User: A glutamate in one helix of the bacterial DNA-binding protein Dps is held by a nanobody through both its side chain and its backbone. What surrounds it?

Target Dps: MTTKNLIGLDKVASEAISVELNKLLANYQVLYMNTRGYHWNIKGEQFFELHVKFEEIYTDLQTKVDELAERILTVGHTPDHSFSRYLEQSEIKEHIQAYRGKECVSGLVEGFSILVKHQRSILEMAGESNDEGTAALMGDYIREQEKLLWMLNAYLH

Starting nanobody: EVQLVESGGGLVQPGGSLRLSCAASGYTVSSLIMGWYRQAPGKGREFVAAIFRSGSTYYADSVKGRFTISRDNSKNTVYLQMNSLRAEDTAVYYCAAFDSRESNTTYWGQGTQVTVSS

In silico complex, binder last:
Amino acid sequence: MTTKNLIGLDKVASEAISVELNKLLANYQVLYMNTRGYHWNIKGEQFFELHVKFEEIYTDLQTKVDELAERILTVGHTPDHSFSRYLEQSEIKEHIQAYRGKECVSGLVEGFSILVKHQRSILEMAGESNDEGTAALMGDYIREQEKLLWMLNAYLH
Amino acid sequence: EVQLVESGGGLVQPGGSLRLSCAASGYTVSSLIMGWYRQAPGKGREFVAAIFRSGSTYYADSVKGRFTISRDNSKNTVYLQMNSLRAEDTAVYYCAAFDSRESNTTYWGQGTQVTVSS
Repeated sequence: MTTKNLIGLDKVASEAISVELNKLLANYQVLYMNTRGYHWNIKGEQFFELHVKFEEIYTDLQTKVDELAERILTVGHTPDHSFSRYLEQSEIKEHIQAYRGKECVSGLVEGFSILVKHQRSILEMAGESNDEGTAALMGDYIREQEKLLWMLNAYLH
Repeated sequence: EVQLVESGGGLVQPGGSLRLSCAASGYTVSSLIMGWYRQAPGKGREFVAAIFRSGSTYYADSVKGRFTISRDNSKNTVYLQMNSLRAEDTAVYYCAAFDSRESNTTYWGQGTQVTVSS
């Protein structure tokens, strides 16, 4: 039995990592849809700024969804590709009927906090198993999203 | 050289429980990434659970909530507690160890049969 996958990573570790990447993918998909909802439905004070900002955020999430799915494929596994699986696996919950800026931005802070925490866990797994590619991907997302969290929190306070 | 010996398999009724053990020699289990895999007749080997050096645990969706991997460093042994067993859990269960720090090699046990049948 071969112990390494196509890219030379241990199969025991990479299978565990792929399970966690699929859970992360599910969280991204739910947050992506929530953020599109915020973009569509935002009303009231600072509408123009928030409308544009929410679009920027979900567009970035959409790009990262593809990157995550392709990383799962690269380490030799299949990305989940059904809405029911995403809802089952996601810690982030659907957030409906959010119409006001503070409500929407609070939802984003909660969502990105969950992502950053999960990505730190995956980064640790990747480091333990010599999966520098996954670790680098997680590190990039963490850095970007920590900055975003600071900005979102500045809006709320 | 790491040697892994599984035990604890057997015949059990649906809804029952078993605890598998994997005794390691040659290395300390806490210095390895340890896992359980299973292979049903006519199928490939599939991931069940893993415990990383940090103690963090990970599970396949099909077993999450029913199976628990744990490690006892004093006995140099890794366990798989299997509860609420189903016919679909019938397989040969293999212990695996990955030494990412020295040999970069995966070691496998001989396997232990678990049969879930009414």

Advisor: That is the target's Glu128, met by the binder's CDR2 and CDR3. Nearby lie a nonpolar patch including Ala13, Ala16 and Met125, and the target's N-terminal loop. Numbering is sequential along each chain. All structures and outcomes here are computed, not measured.

User: The binder's Thr106, in CDR3, rests against the target's Thr3 and hydrogen-bonds to Asp10. Would T106E hurt binding?

Advisor: Yes, it's predicted to hurt badly. No reliable pose emerges, perhaps because a longer, negative side chain faces Asp10.

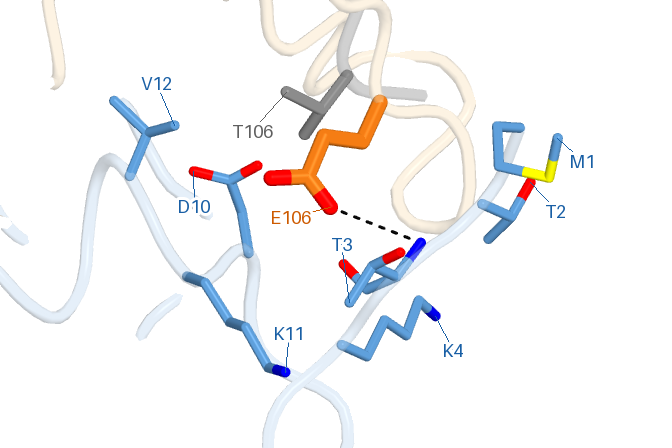
T106E near the target's Thr3 and Asp10, with the old side chain gray, the new one orange and target residues blue. The close-ups each come from a single predicted structure, whose polar contacts are dashed; the description keeps to bonds found in a majority of the models.

User: In CDR2, Phe52 covers the target's Ala13, Ala16, Met125 and Glu128, while Arg53 hydrogen-bonds to Glu128. How does affinity change with F52N and R53H?

Advisor: Predicted affinity falls sharply, and the placement becomes uncertain. Asparagine probably covers that patch poorly, though either edit could be responsible.

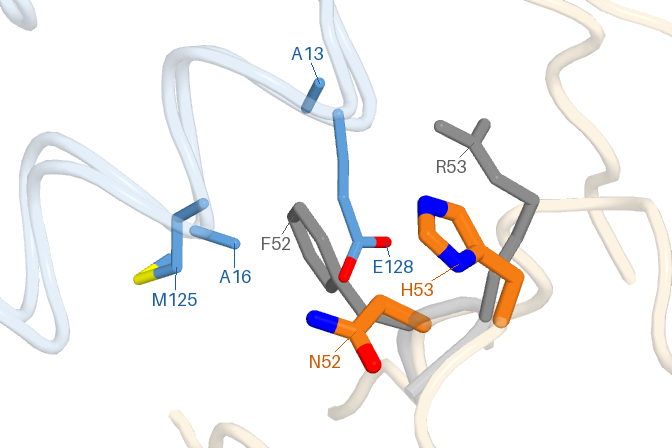
F52N and R53H, laid onto the earlier pose, beside the target's Ala16, Met125 and Glu128.

User: CDR3's Asn104 hydrogen-bonds to the target's Lys4, and Thr106 to Asp10. Is N104T with T106N enhancing, neutral or detrimental?

Advisor: Strongly detrimental in the model, with no dependable pose. Both replacements are polar, but their altered reach may not suit those partners.

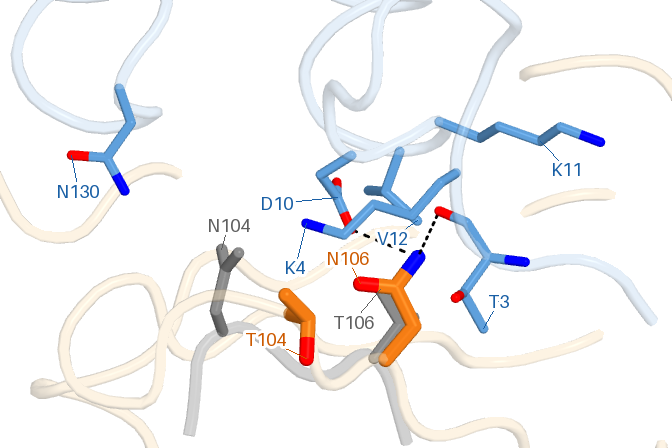
N104T and T106N near the target's Thr3, Lys4 and Asp10.

User: Ser54, in CDR2, hydrogen-bonds to the target's Glu128. Is S54H an upgrade or a downgrade?

Advisor: A large predicted downgrade. The model finds no convincing arrangement, so there are no contacts to explain why.

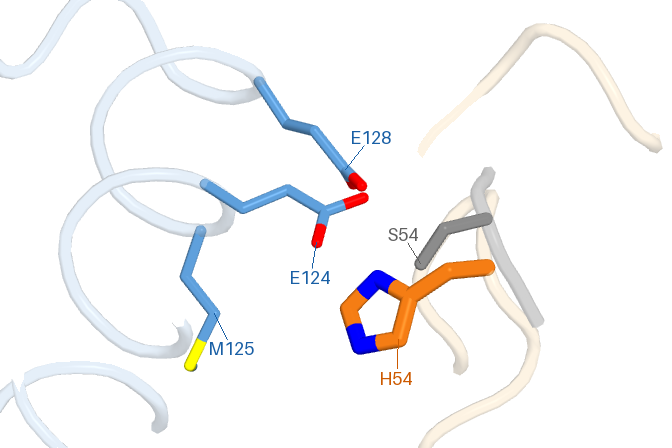
S54H beside the target's Glu124, Met125 and Glu128.

User: Back to Thr106, against the target's Thr3 and Asp10. Would T106S weaken the hold?

Advisor: No, it should help a lot, and this becomes the current lead. Serine keeps both contacts, and the binder's Phe98 now also touches the target's Val12. Dropping the methyl while keeping the hydroxyl may let CDR3 settle closer.

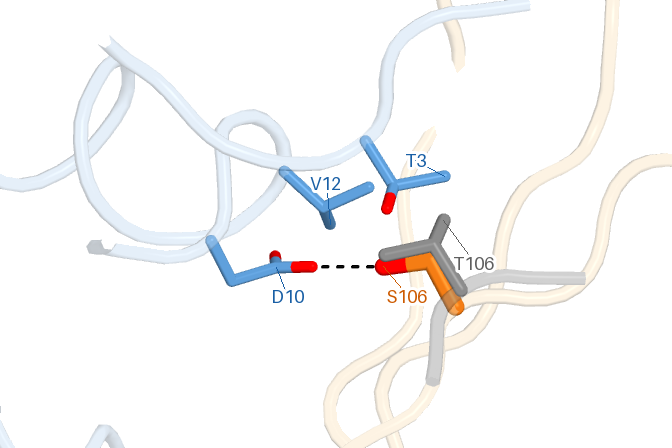
T106S with the target's Thr3, Asp10 and Val12.

User: Arg53 and CDR3's Ser100 both bond to the backbone of the target's Glu128, and Ser100's backbone also bonds to Asn130. What do R53K and S100P do to affinity?

Advisor: Predicted affinity drops steeply, leaving no trustworthy pose. Proline lacks both a hydroxyl and a backbone NH, a plausible cause, but the lysine may contribute.

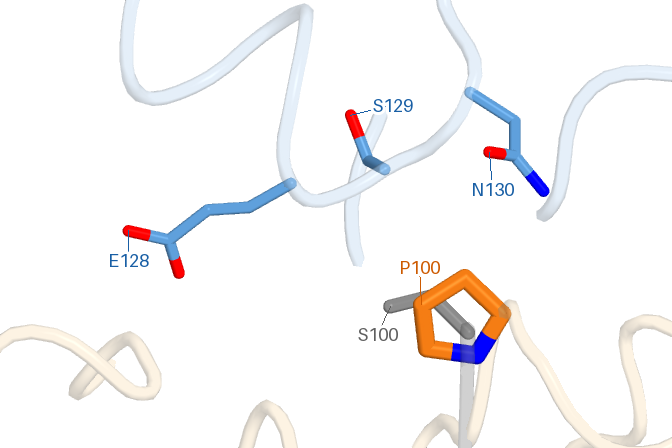
S100P beside the target's Glu128, Ser129 and Asn130.

User: Ser54 bonds to the target's Glu128, and CDR3's Phe98 lies against Asp10, Val12, Ala13 and Ser129. How would you classify S54H with F98Y?

Advisor: Enhancing, by prediction, and both edits join the current lead. His54 keeps the Glu128 bonds and leans on Glu124 and Glu128. Tyr98 keeps the ring contacts and adds a hydrogen bond to Asn130. S54H alone fared badly in the starting design, so its effect may depend on Ser106 or Tyr98; neither new edit can take sole credit.

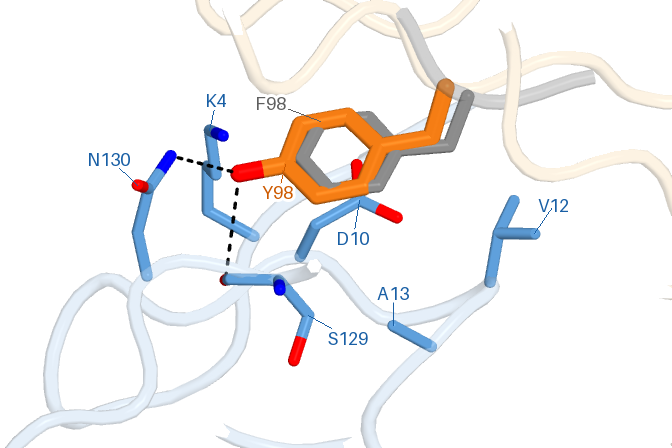
F98Y among the target's Asp10, Val12, Ala13, Ser129 and Asn130.

User: Phe52 sits on the target's Ala16 and Met125 patch, and Asn104 holds Lys4. Is F52M with N104S a step up or down?

Advisor: A long step down, as modelled, without a credible pose. Flexible methionine may be a poor substitute for a flat ring, and serine may fall short of Lys4.

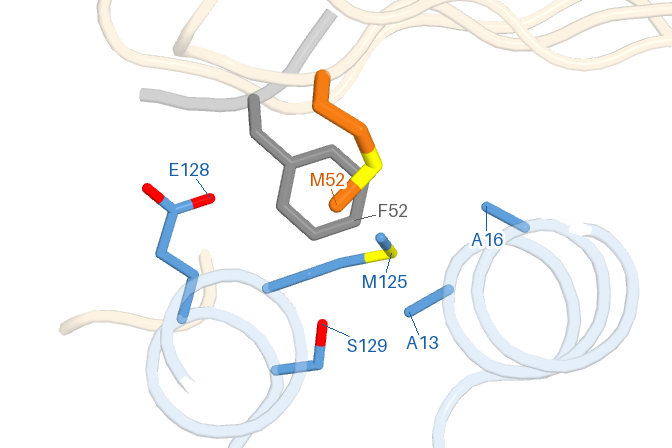
F52M facing the target's Ala13, Ala16, Met125 and Glu128.

User: CDR2's Tyr58 touches the target's Glu20 and Met125, which Phe52 also covers. Would F52L with Y58L hurt?

Advisor: Yes, it's expected to hurt severely, and the binder has no clear placement. Both positions stay hydrophobic, which suggests that shape matters at one or both.

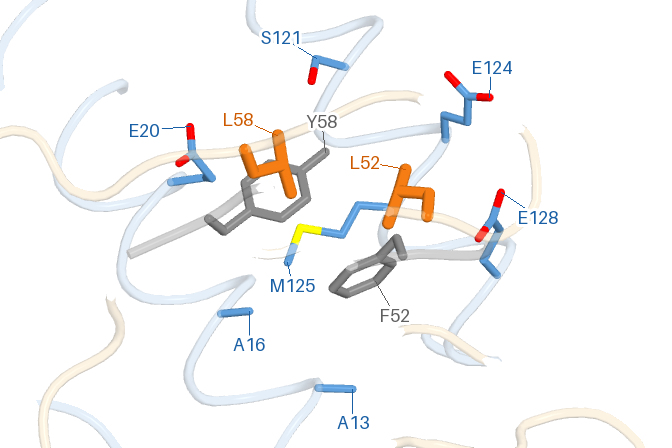
F52L and Y58L near the target's Ala16, Glu20 and Met125.

User: Tyr98 spans the target's Asp10, Val12, Ala13, Ser129 and Asn130, while Ser106 meets Thr3 and Asp10. What happens to affinity with Y98H and S106K?

Advisor: Computed affinity falls heavily, and the pose is unresolved. Lysine could in principle pair with Asp10 but may be too long, while histidine offers a smaller, more polar ring.

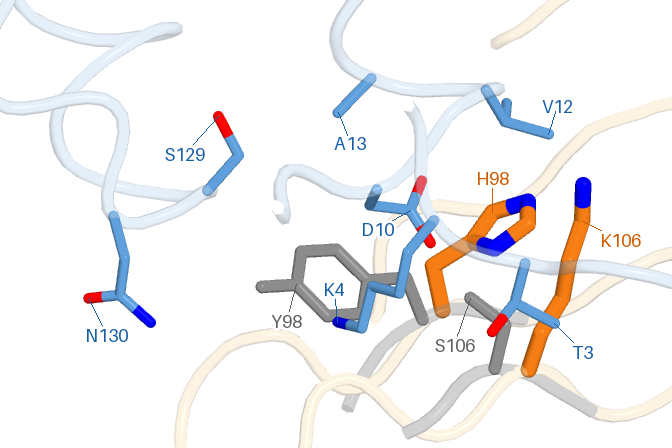
Y98H and S106K near the target's Thr3, Asp10, Val12 and Asn130.

User: Tyr58 contacts the target's Glu20 and Met125, and its neighbor Tyr59 only grazes Val19. Are Y58F and Y59S together enhancing, neutral or detrimental?

Advisor: Detrimental, though the predicted loss is less drastic. Phe58 keeps the same partners, and Ser59 brushes Val19 and Lys23. The contacts don't explain the decline.

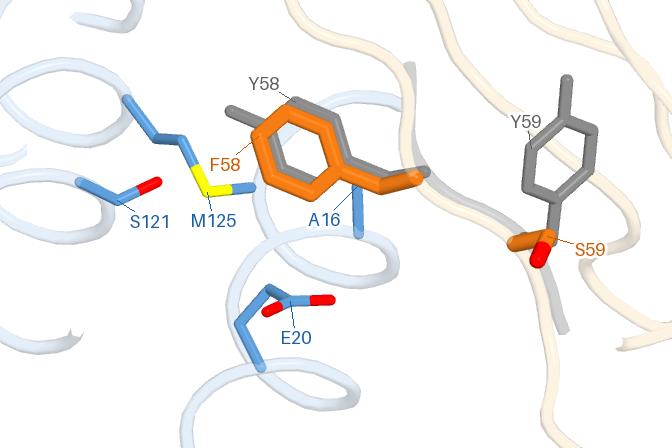
Y58F and Y59S, with the target's Ala16, Glu20, Ser121 and Met125.

User: Arg53 grips the target's Glu128, and Ser106 meets Thr3 and Asp10. Is R53Q with S106N an upgrade or a downgrade?

Advisor: A major predicted downgrade. Asn106 hydrogen-bonds to Thr3, Lys4 and Asp10, but Gln53 loses a backbone bond to Glu128 and the pose shifts. Despite some new packing elsewhere, the binder's Tyr37 loses its bond to Val12, Ile33 leaves Glu128, and Phe47 trades Ala16 for Val12. Extra local bonds apparently cannot repay a disturbed overall fit.

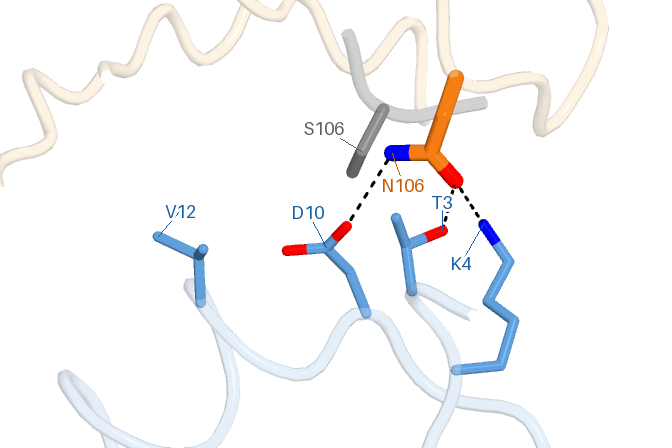
S106N with the target's Thr3, Lys4, Asp10 and Val12.

User: CDR2's Ala50 just brushes the target's Ala16, and Ser100 bonds to Glu128 and Asn130. Would A50N with S100G do harm?

Advisor: Yes, considerable harm is predicted, with no reliable pose. Glycine removes a hydroxyl and may loosen the loop, while asparagine may crowd Ala16.

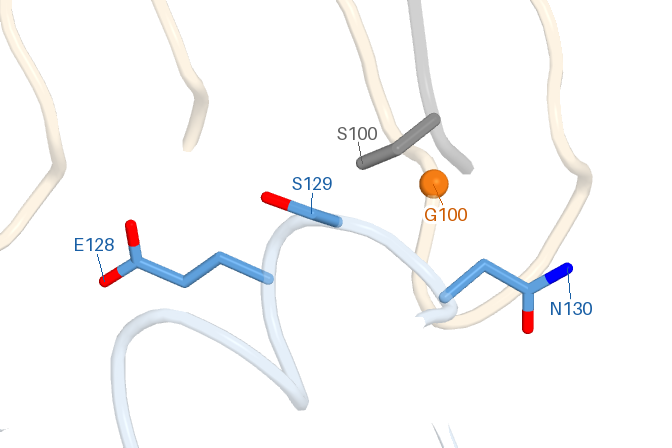
S100G beside the target's Glu128, Ser129 and Asn130.

User: Phe52 covers the target's nonpolar patch, and Tyr98 packs around Val12 and bonds to Asn130. How does affinity respond to F52N with Y98F?

Advisor: Predicted affinity plunges, and the placement is again uncertain. Phe98 cannot make that hydroxyl bond, but earlier leads managed without it, so F52N is the likelier cause.

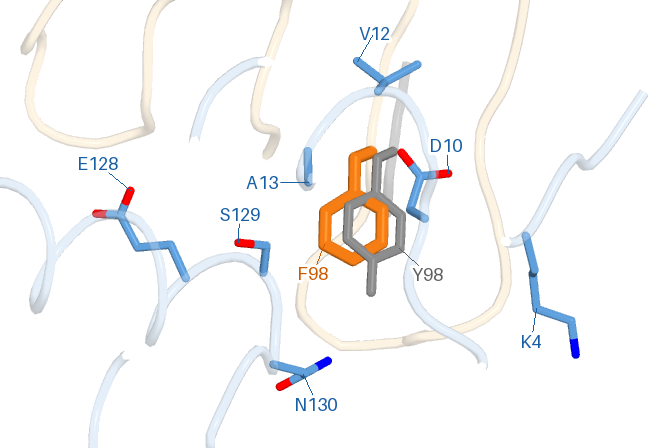
Y98F among the target's Asp10, Val12, Ala13, Ser129 and Asn130.

User: Neither CDR2's Thr57 nor CDR3's Arg101 touches the target consistently. How would you classify T57A with R101L?

Advisor: Enhancing in the model, so both enter the current lead. Neither new residue makes steady contact either, leaving the gain unexplained; an indirect effect on loop shape or charge is possible.

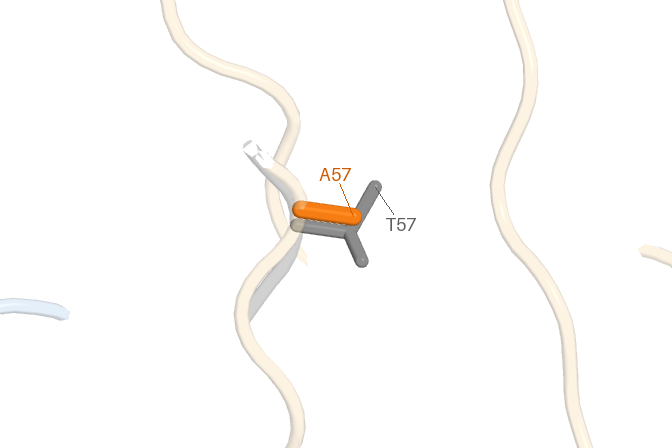
T57A, with no target residue close enough to be drawn.

User: Which design comes out best overall?

Advisor: The one carrying S54H, T57A, F98Y, R101L and T106S. It is predicted to bind far better than the start, with a confidently modelled interface.

Final nanobody: EVQLVESGGGLVQPGGSLRLSCAASGYTVSSLIMGWYRQAPGKGREFVAAIFRHGSAYYADSVKGRFTISRDNSKNTVYLQMNSLRAEDTAVYYCAAYDSLESNTSYWGQGTQVTVSS

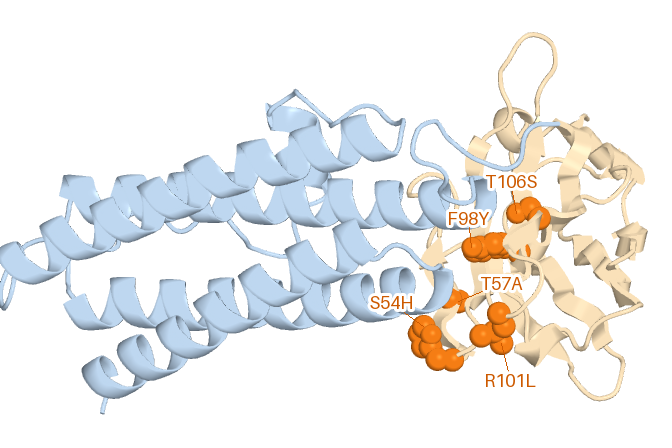
The final complex, with the target pale blue, the binder pale orange and the changed side chains as orange spheres.

User: So what does this target want from a binder?

Advisor: The predictions favor hydrogen bonds around the target's Glu128 and Asn130, supplied by the binder's Arg53, His54, Tyr98 and Ser100, with His54 supported only alongside Tyr98 and Ser106. They favor aromatic rings: Phe52 over Ala16 and Met125, Tyr58 by Glu20, and Tyr98 against Val12 and Ala13. At the target's N-terminal loop, they favor Asn104 for Lys4 and a small hydroxyl at binder position 106 for Asp10.

The framework also contributes, though no round tests it: Tyr37, Phe47 and Trp108 cover the target's Val12 to Val19 stretch, and Asp61 forms a salt bridge with Arg85.

The predictions discourage larger or charged side chains at binder position 106, nonaromatic ones at 52, and replacing Arg53, Ser100 or Asn104. Most of those warnings come from paired edits, so blame for any single position remains tentative.